User: How does a small helical binder grip a site where short hydrophobic side chains lie among charged arginines and aspartates? The target is an HTH araC/xylS-type domain-containing protein from Hyphomicrobiales, possibly just one domain of it.

Target sequence: MTTLERPSARGPGESRPDPINGSTAAERLLRAGGLSPARERLATAALADGDASVADVAALCGLSRSYFIRAFHATTGQTPHRWARERRLRRARDLVADTSEPIAAIAASCGFADQSHFTRAFRARWGESPANYRRRSAEQRPAASCGGRRRCA

Starting binder, a 71-residue minibinder: NNHGKSPKERIAFMKSLLKILIEPEPDPEGFKKLYKEVVKAEKNPDFTPEEVEALKKELSELLDELDKRNQ

Predicted structure:
Amino acid sequence: MTTLERPSARGPGESRPDPINGSTAAERLLRAGGLSPARERLATAALADGDASVADVAALCGLSRSYFIRAFHATTGQTPHRWARERRLRRARDLVADTSEPIAAIAASCGFADQSHFTRAFRARWGESPANYRRRSAEQRPAASCGGRRRCA
Amino acid sequence: NNHGKSPKERIAFMKSLLKILIEPEPDPEGFKKLYKEVVKAEKNPDFTPEEVEALKKELSELLDELDKRNQ
């Protein structure tokens, strides 16, 4: 081990006493749950598209990959990969229920490599295929389905 | 599409996109567009690695500035 490494067992590695002389950028990241608000907005936008690797997103934020992963977990409670997949699956689920778009088109617009990967991930998360979920959702939304019932926020 | 522009003109275009982020309430689609433009520059052989790194540094500096405003 070198003196340049931090113990990872204690979280992000900012283990100082109370800040006495104000905040550094690193301290702001720790106070905001590890990522600054601007970096969180950039990272979540990039990860939700599915086109960027975690290393790419970290570089865009001006952070090392390992620091970014720890800071993102501190902010969101999840690793970037898990967070991004969950976010894309939830967006895709809303589109499956709220639109008539082909399942393959929804998979593509939500950043999945192909429909087979999307269907497998969707089934693993919610126990049924996207097509079956769509059919079941249509049966539960008689007249009101014209306006759509988005639970977005 | 930036194909017909010199590398310096493409960096200037990217810098103008980055200035959108310093608005008091940057559009969430603005972050997405900015990210996609930086990724395109990384993969574009007309950009040198130095130009791409400069762009990433400017983005990081803008993120720091936005965070200071929200202090």
């Amino acid at each position: 081990m070198t003196t340049l490494e931090r113990p990872s067992a204690r979280g992000p590695g900012e283990s100082r006493p109370d800040p006495i002389n104000g905040s550094t950028a690193a301290e702001r990241l720790l106070r905001a749950g590890g990522l600054s608000p601007a970096r969180e907005r950039l990272a979540t936008a990039a990860l939700a598209d599915g086109d960027a690797s975690v290393a790419d997103v970290a570089a865009l934020c001006g952070l090392s990959r390992s620091y970014f992963i720890r800071a993102f977990h501190a902010t969101t409670g999840q690793t970037p990969h898990r967070w991004a997949r969950e976010r894309r699956l939830r967006r895709a689920r809303d589109l499956v229920a709220d639109t008539s778009e082909p399942i393959a088109a929804i998979a593509a617009s939500c950043g999945f490599a192909d429909q087979s990967h999307f269907t497998r991930a969707f089934r693993a998360r919610w126990g049924e295929s996207p097509a079956n979920y769509r059919r079941r959702s249509a049966e539960q939304r008689p007249a009101a389905s014209c306006g759509g019932r988005r639970r977005c926020a | 599409n930036n194909h017909g522009k010199s590398p310096k003109e493409r960096i200037a275009f990217m810098k103008s996109l980055l200035k959108i982020l310093i608005e008091p309430e940057p559009d969430p689609e603005g972050f997405k567009k900015l990210y996609k433009e930086v990724v395109k520059a990384e993969k574009n052989p007309d950009f040198t690695p130095e130009e791409v790194e400069a762009l990433k540094k400017e983005l990081s500096e803008l993120l720091d500035e936005l965070d200071k405003r929200n202090q």

Expert: In general, it has to cover the hydrophobic surface without stranding nearby charges away from water or a partner. Every structure and outcome here is computed, and none is measured. Each variant is compared with the template, the best design so far. The first template is the starting binder, which has no reliable pose on the target.

User: Following F31W+D67N, how does the binder compare with the template?

Expert: Binder F31, in helix 2, and D67, in helix 3, have no assignable contacts. The variant is predicted to bind worse. A larger ring and a neutral amide leave the pose uncertain, and the template stays.

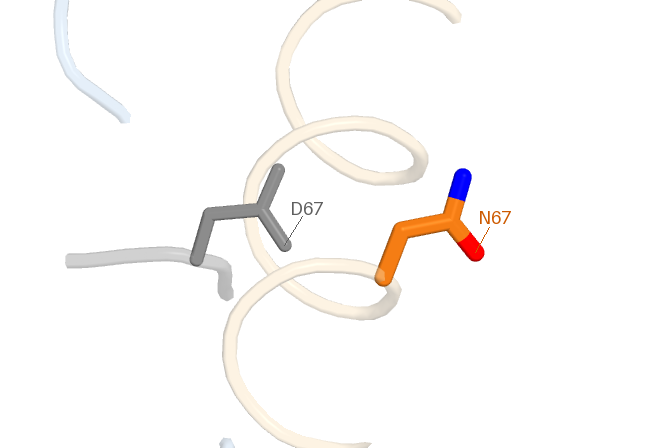
D67N, with no target residue near enough to draw; close-ups show old side chains in gray, new ones in orange and target residues in blue. These views use one predicted model apiece and draw its polar contacts as dashes; a bond that most other predictions lack is treated as absent in the text.

User: After L63F+D67E, is it predicted to bind more or less avidly?

Expert: Both positions lie in binder helix 3, without known partners. Less avidly, the prediction suggests. An aromatic ring and a longer acid bring no dependable pose, so neither is kept.

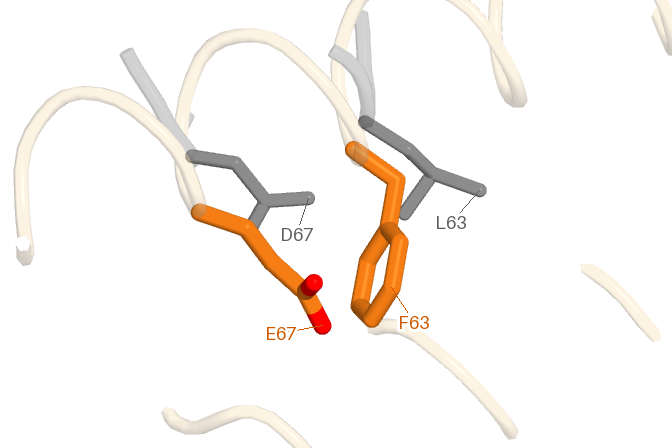
L63F+D67E, with no target residue close enough to show.

User: Tell me if F31I+D67Q compromises predicted binding.

Expert: These replace the same unplaced ring and acid with a branched side chain and an amide. Yes, predicted binding is compromised. The pose remains unresolved, so contacts cannot say why.

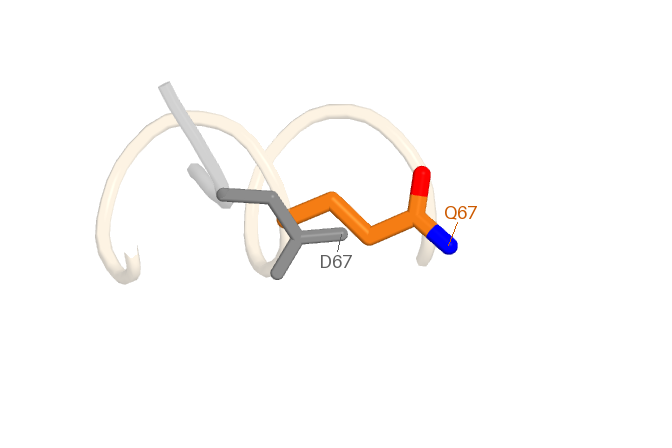
D67Q, with no target residue in drawing range.

User: Tell me whether V38Y+D67A affects modelled binding.

Expert: Binder V38 is in helix 2 and, like D67, has no established partner. It seems to: modelled binding weakens. Adding bulk at one position and trimming the other yields no clear interface.

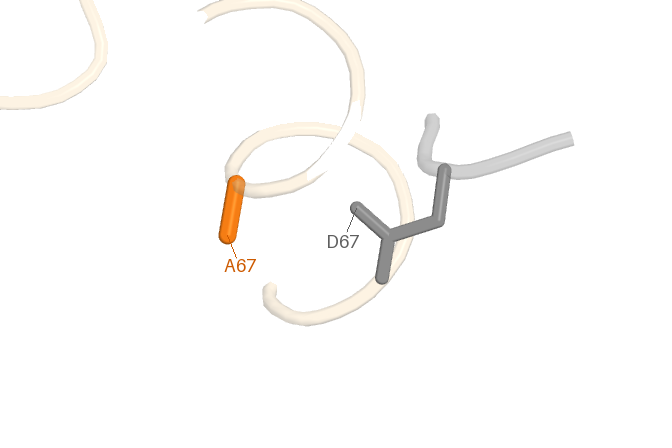
D67A, with no target residue near enough to appear.

User: How does D67E+Q71E compare with the template?

Expert: Q71 is the binder's last residue, outside the helices, and neither position has defined contacts. Predicted binding is worse. Extra negative charge at this end does not settle the pose.

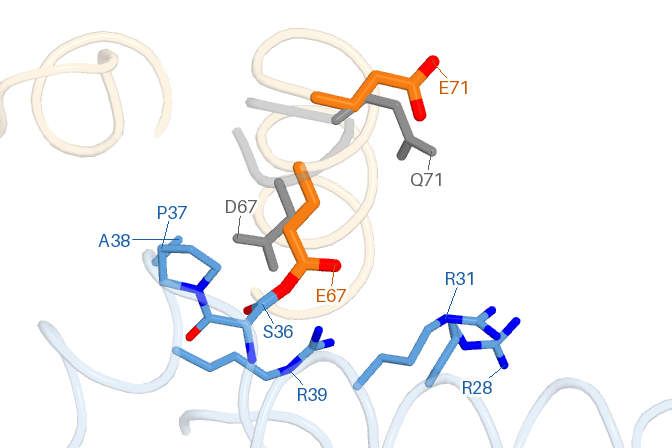
D67E+Q71E with target R28, R31 and S36 through R39.

User: With L59A+L63M+D64N, is it expected to bind more or less avidly?

Expert: All three sit in binder helix 3, with no assigned contacts. Less avidly, by the prediction. The variant loses hydrophobic bulk and a charge, and its placement is still doubtful.

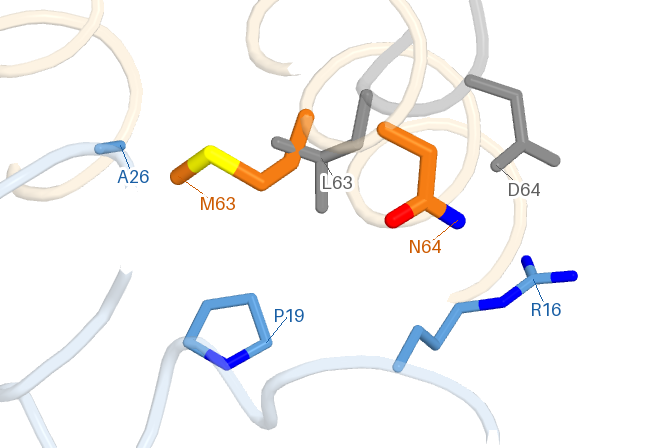
L63M and D64N with target R16, P19 and A26.

User: Is K32R+D67Y predicted to compromise binding?

Expert: Binder K32, in helix 2, has no clearer partner than D67. Yes, binding is expected to suffer. Arginine keeps the positive charge and tyrosine replaces an acid, but no trustworthy pose emerges.

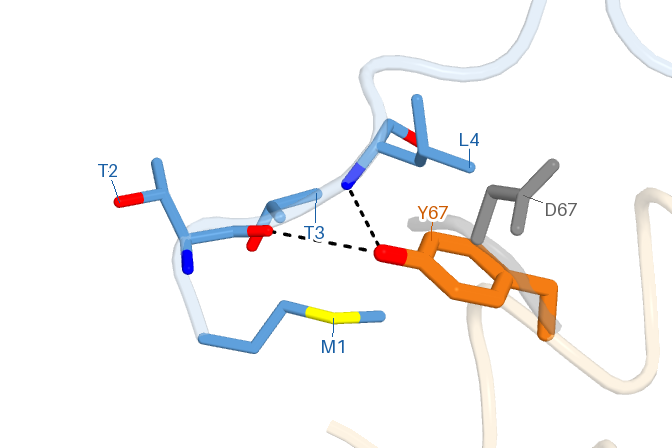
D67Y with target M1, T2, T3 and L4.

User: Does K56A+L59A+L66Y affect computed binding?

Expert: These three residues of binder helix 3 also lack defined contacts. It seems to: computed binding weakens. With two side chains shortened and one enlarged, there is still no interface to interpret.

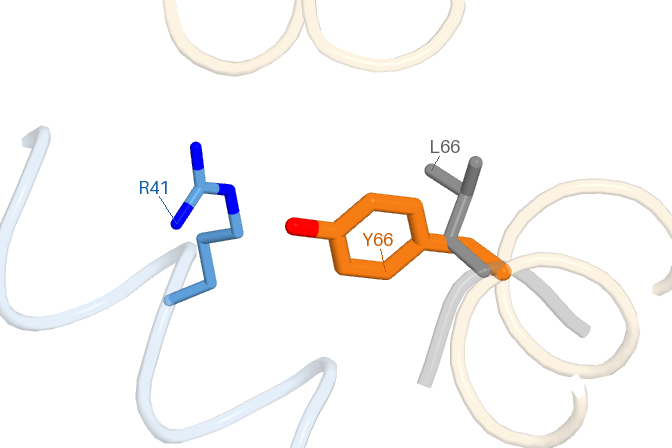
L66Y with target R41.

User: Following D64S+D67G, how does the binder compare?

Expert: The two aspartates are about a turn apart in helix 3, partners unknown. It is predicted to bind worse. Glycine may loosen the helix, but the pose is too uncertain to support an explanation.

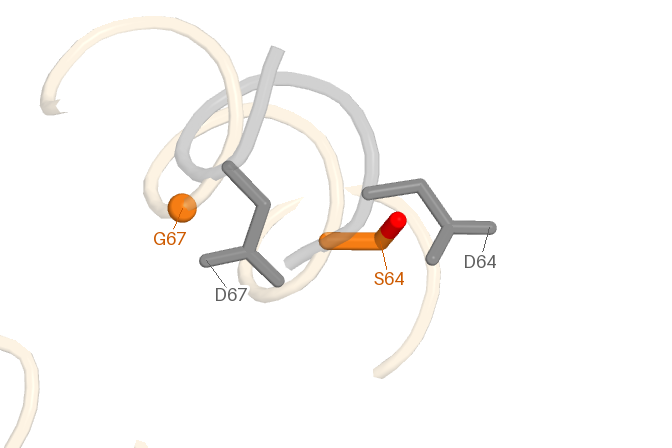
D64S+D67G, with no target residue close enough to draw.

User: After Y35W+L63Y, is predicted binding more or less avid?

Expert: Binder Y35, in helix 2, and L63, in helix 3, have no established contacts. Less avid, according to the prediction. Two bulkier side chains fail to define a pose.

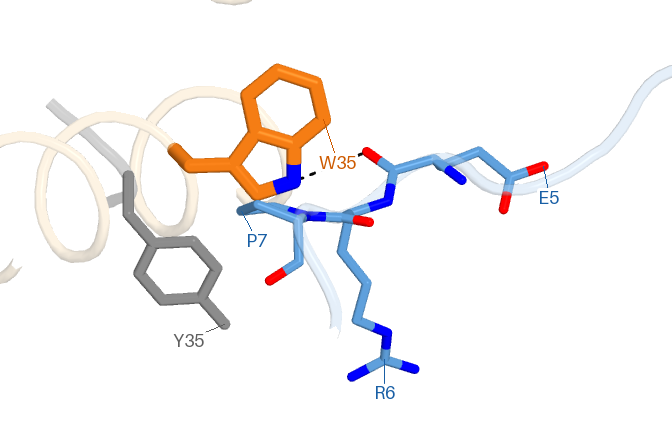
Y35W with target E5, R6 and P7.

User: Tell me if Y35Q+V38T compromises modelled binding.

Expert: These neighbours in binder helix 2 have no assigned partners. Yes, modelled binding is compromised. Both become more polar, the pose stays unreliable, and the starting binder remains the template.

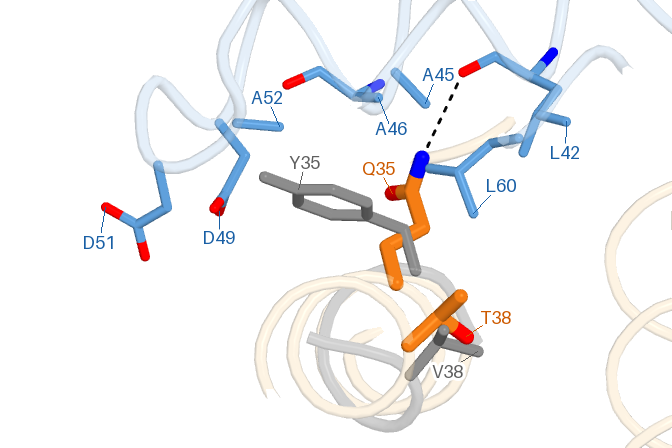
Y35Q+V38T with target L42, A45, A46, D49, D51, A52 and L60.

User: Tell me whether K36Y+S60M affects predicted binding.

Expert: Binder K36, in helix 2, and S60, in helix 3, have no defined contacts. It seems to: predicted binding improves greatly, and this variant becomes the template.

There is now a credible pose. Binder M60 rests against target C61 and G62, where a helix ends, while binder Y36 only grazes target D51. Methionine plausibly reaches a surface that serine is too short to cover, though the two changes come together and neither can take the credit alone.

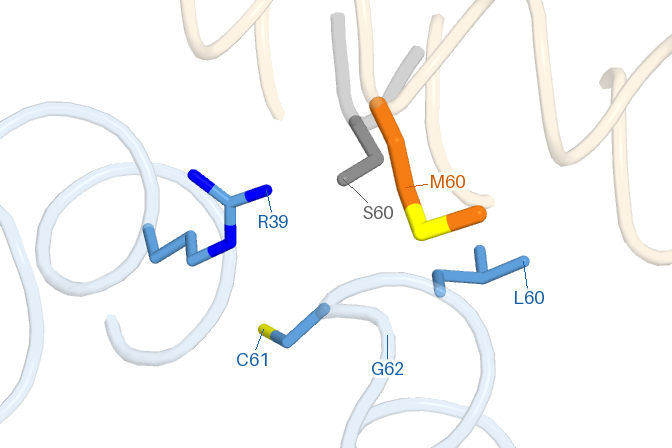
S60M with target R39, L60, C61 and G62.

User: Following M60T+D67G, how does the binder compare with this template?

Expert: Binder M60 covers target C61 and G62. Binder D67 hydrogen-bonds to target S36 and the backbone of A38, packs against A38, and forms a salt bridge with R39. The variant is predicted to bind far worse, and is dropped.

The reliable pose is lost. An acid suits the start of a target helix, where backbone NH groups need partners, and glycine cannot fill that role. Threonine also has less reach than methionine. Either loss could be responsible.

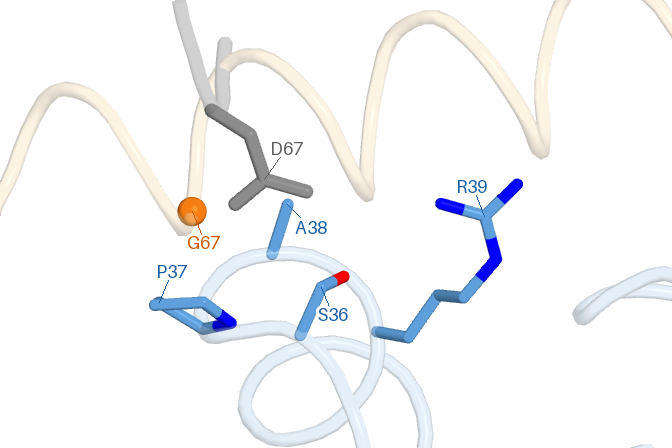
D67G with target S36, P37, A38 and R39.

User: After F31Y+Y35L+L66M, is it predicted to bind more or less avidly?

Expert: Binder F31 lies against target R41 and L42, and binder L66 against target A38. Binder Y35 nestles among target A46, A52, D56, V57 and L60 and hydrogen-bonds to the backbone of S53. Far less avidly, the prediction suggests, so the template stays.

No dependable pose remains. Leucine can supply neither the broad ring nor the hydroxyl of Y35, which is a likely cause, although the other two changes may contribute.

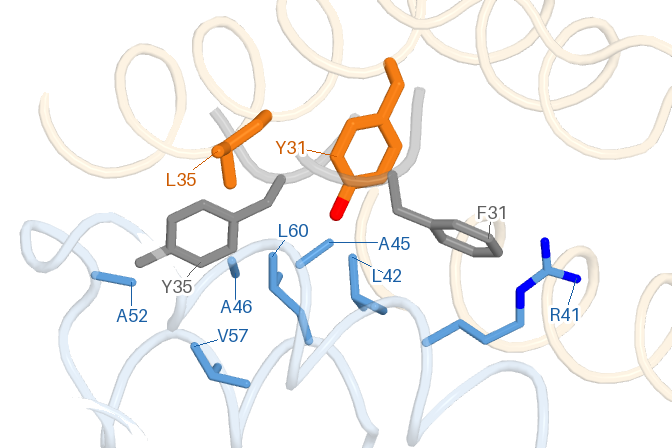
F31Y and Y35L with target R41, L42, A45, A46, A52, V57 and L60.

User: Tell me if E42K+L59V is expected to compromise binding.

Expert: Binder E42, in helix 2, puts a negative charge close to target D56, and binder L59 packs against target L60. It isn't; predicted binding strengthens, and both changes enter the template.

Binder K42 now forms a salt bridge with target D56, while the smaller V59 keeps the contact with target L60. Turning repulsion into attraction is the likeliest explanation, but the charge reversal is not tested alone.

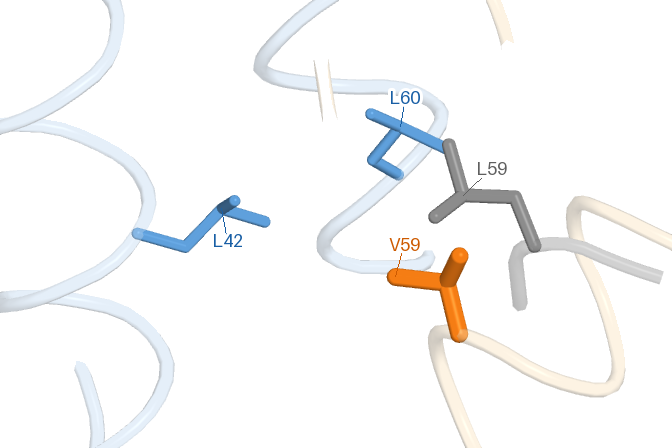
L59V with target L42 and L60.

User: Tell me whether K42Y+D67T affects modelled binding.

Expert: Binder K42 pairs with target D56, and binder D67 engages target S36, A38 and R39. It seems to: modelled binding weakens sharply, and neither change is kept.

The pose becomes unreliable again. Both replacements are neutral, so neither can form the original salt bridge. Their hydroxyls are presumably poor substitutes, though the damage cannot be divided between the positions.

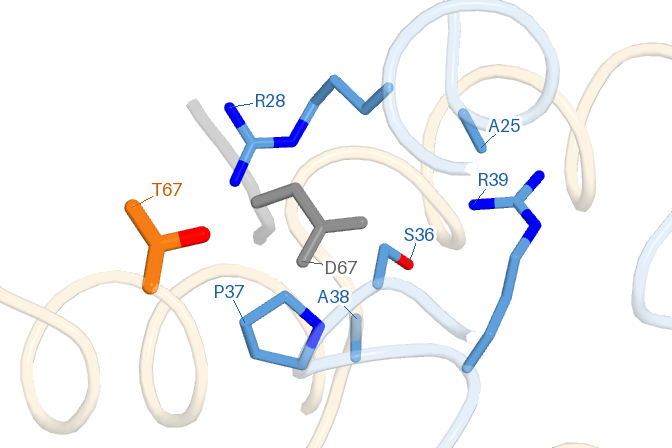
D67T with target A25, R28 and S36 through R39.

User: Following D27S+K32L+M60Q, how does the binder compare?

Expert: Binder D27, in a loop, just brushes target R41. Binder K32 packs against target D49 and forms a salt bridge with it, and binder M60 covers target C61 and G62. The variant is predicted to bind better and becomes the template.

Binder S27 has no lasting target contact, and L32 still leans on target D49 without the salt bridge. Binder Q60 keeps the packing on target C61 and G62 and adds a hydrogen bond to the backbone of target A59. Binder K56 also gains contact with that alanine. Glutamine may suit this helix end by combining methionine's reach with a hydrogen-bond donor, but its share of the gain is not isolated.

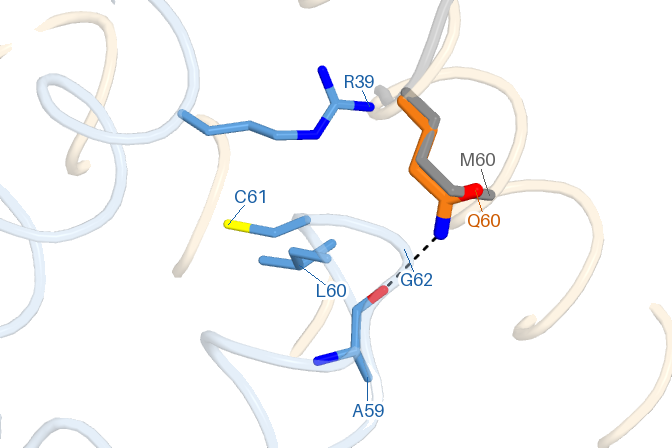
M60Q with target R39, A59, L60, C61 and G62.

User: After K8R+P28A+K56I, is it expected to bind more or less avidly?

Expert: Binder K8, in helix 1, has no steady target contact. Binder P28, in helix 2, skims target A45, and binder K56 lies against target A59 and L60. Apparently neither; predicted binding is about the same, and the template stays.

The new residues repeat the old contacts, with R8 still making none that persist. Isoleucine seems able to stand in for lysine's hydrocarbon stem, suggesting that packing matters more than charge at binder position 56.

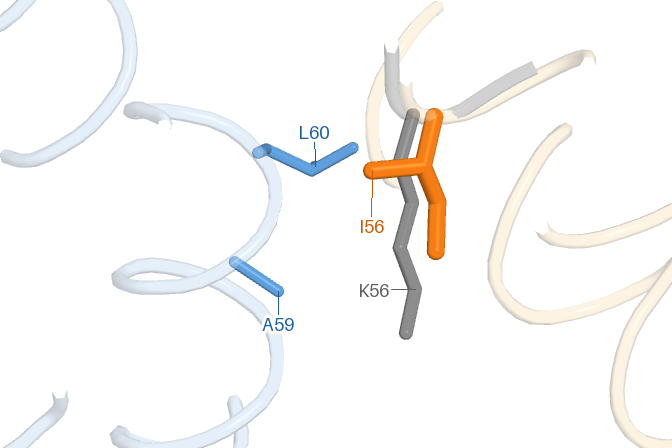
K56I with target A59 and L60.

User: Which design is best overall, and what does this target want?

Expert: The best carries D27S+K32L+K36Y+E42K+L59V+S60Q. It is predicted to bind far better than the start, with a confidently modelled interface.

Final binder: NNHGKSPKERIAFMKSLLKILIEPEPSPEGFLKLYYEVVKAKKNPDFTPEEVEALKKEVQELLDELDKRNQ

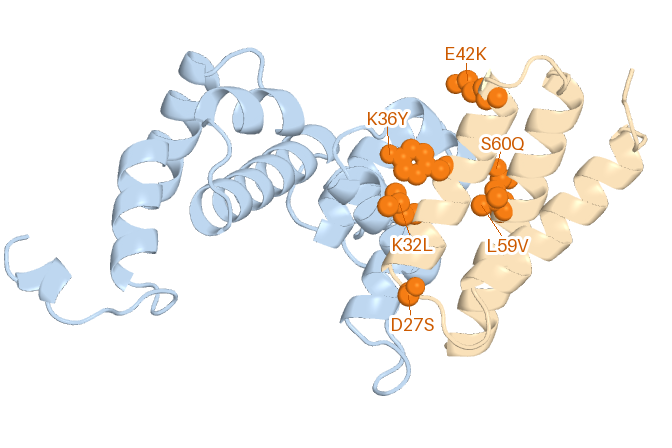
The whole final complex, with the target pale blue, the binder pale orange and side chains that differ from the start as orange spheres.

The predictions favor a hydrophobic centre built from binder helices 2 and 3. Binder F31 and L63 cover target L42, binder V38, V59 and the stem of K56 meet target L60, and binder L63 and L66 rest on target A38. Tyrosine at binder position 35 both packs broadly and bonds to the backbone of target S53.

Around that centre, they favor matched polar groups. Binder K42 supplies a positive charge for target D56. Binder D64 and D67 supply acids for target R39, with D67 also bonding to target S36 and A38. Binder position 60 appears to need a long side chain against target C61 and G62, with glutamine also reaching the backbone of target A59. Binder Y36 hydrogen-bonds to target D49 in the final design, with L32 packed alongside, and the backbone of binder P26 bonds to target R41.

They argue against an acid facing target D56, a short side chain at binder position 60, and replacing binder Y35 or D67. Every variant combines changes, so these preferences are inferences about individual positions.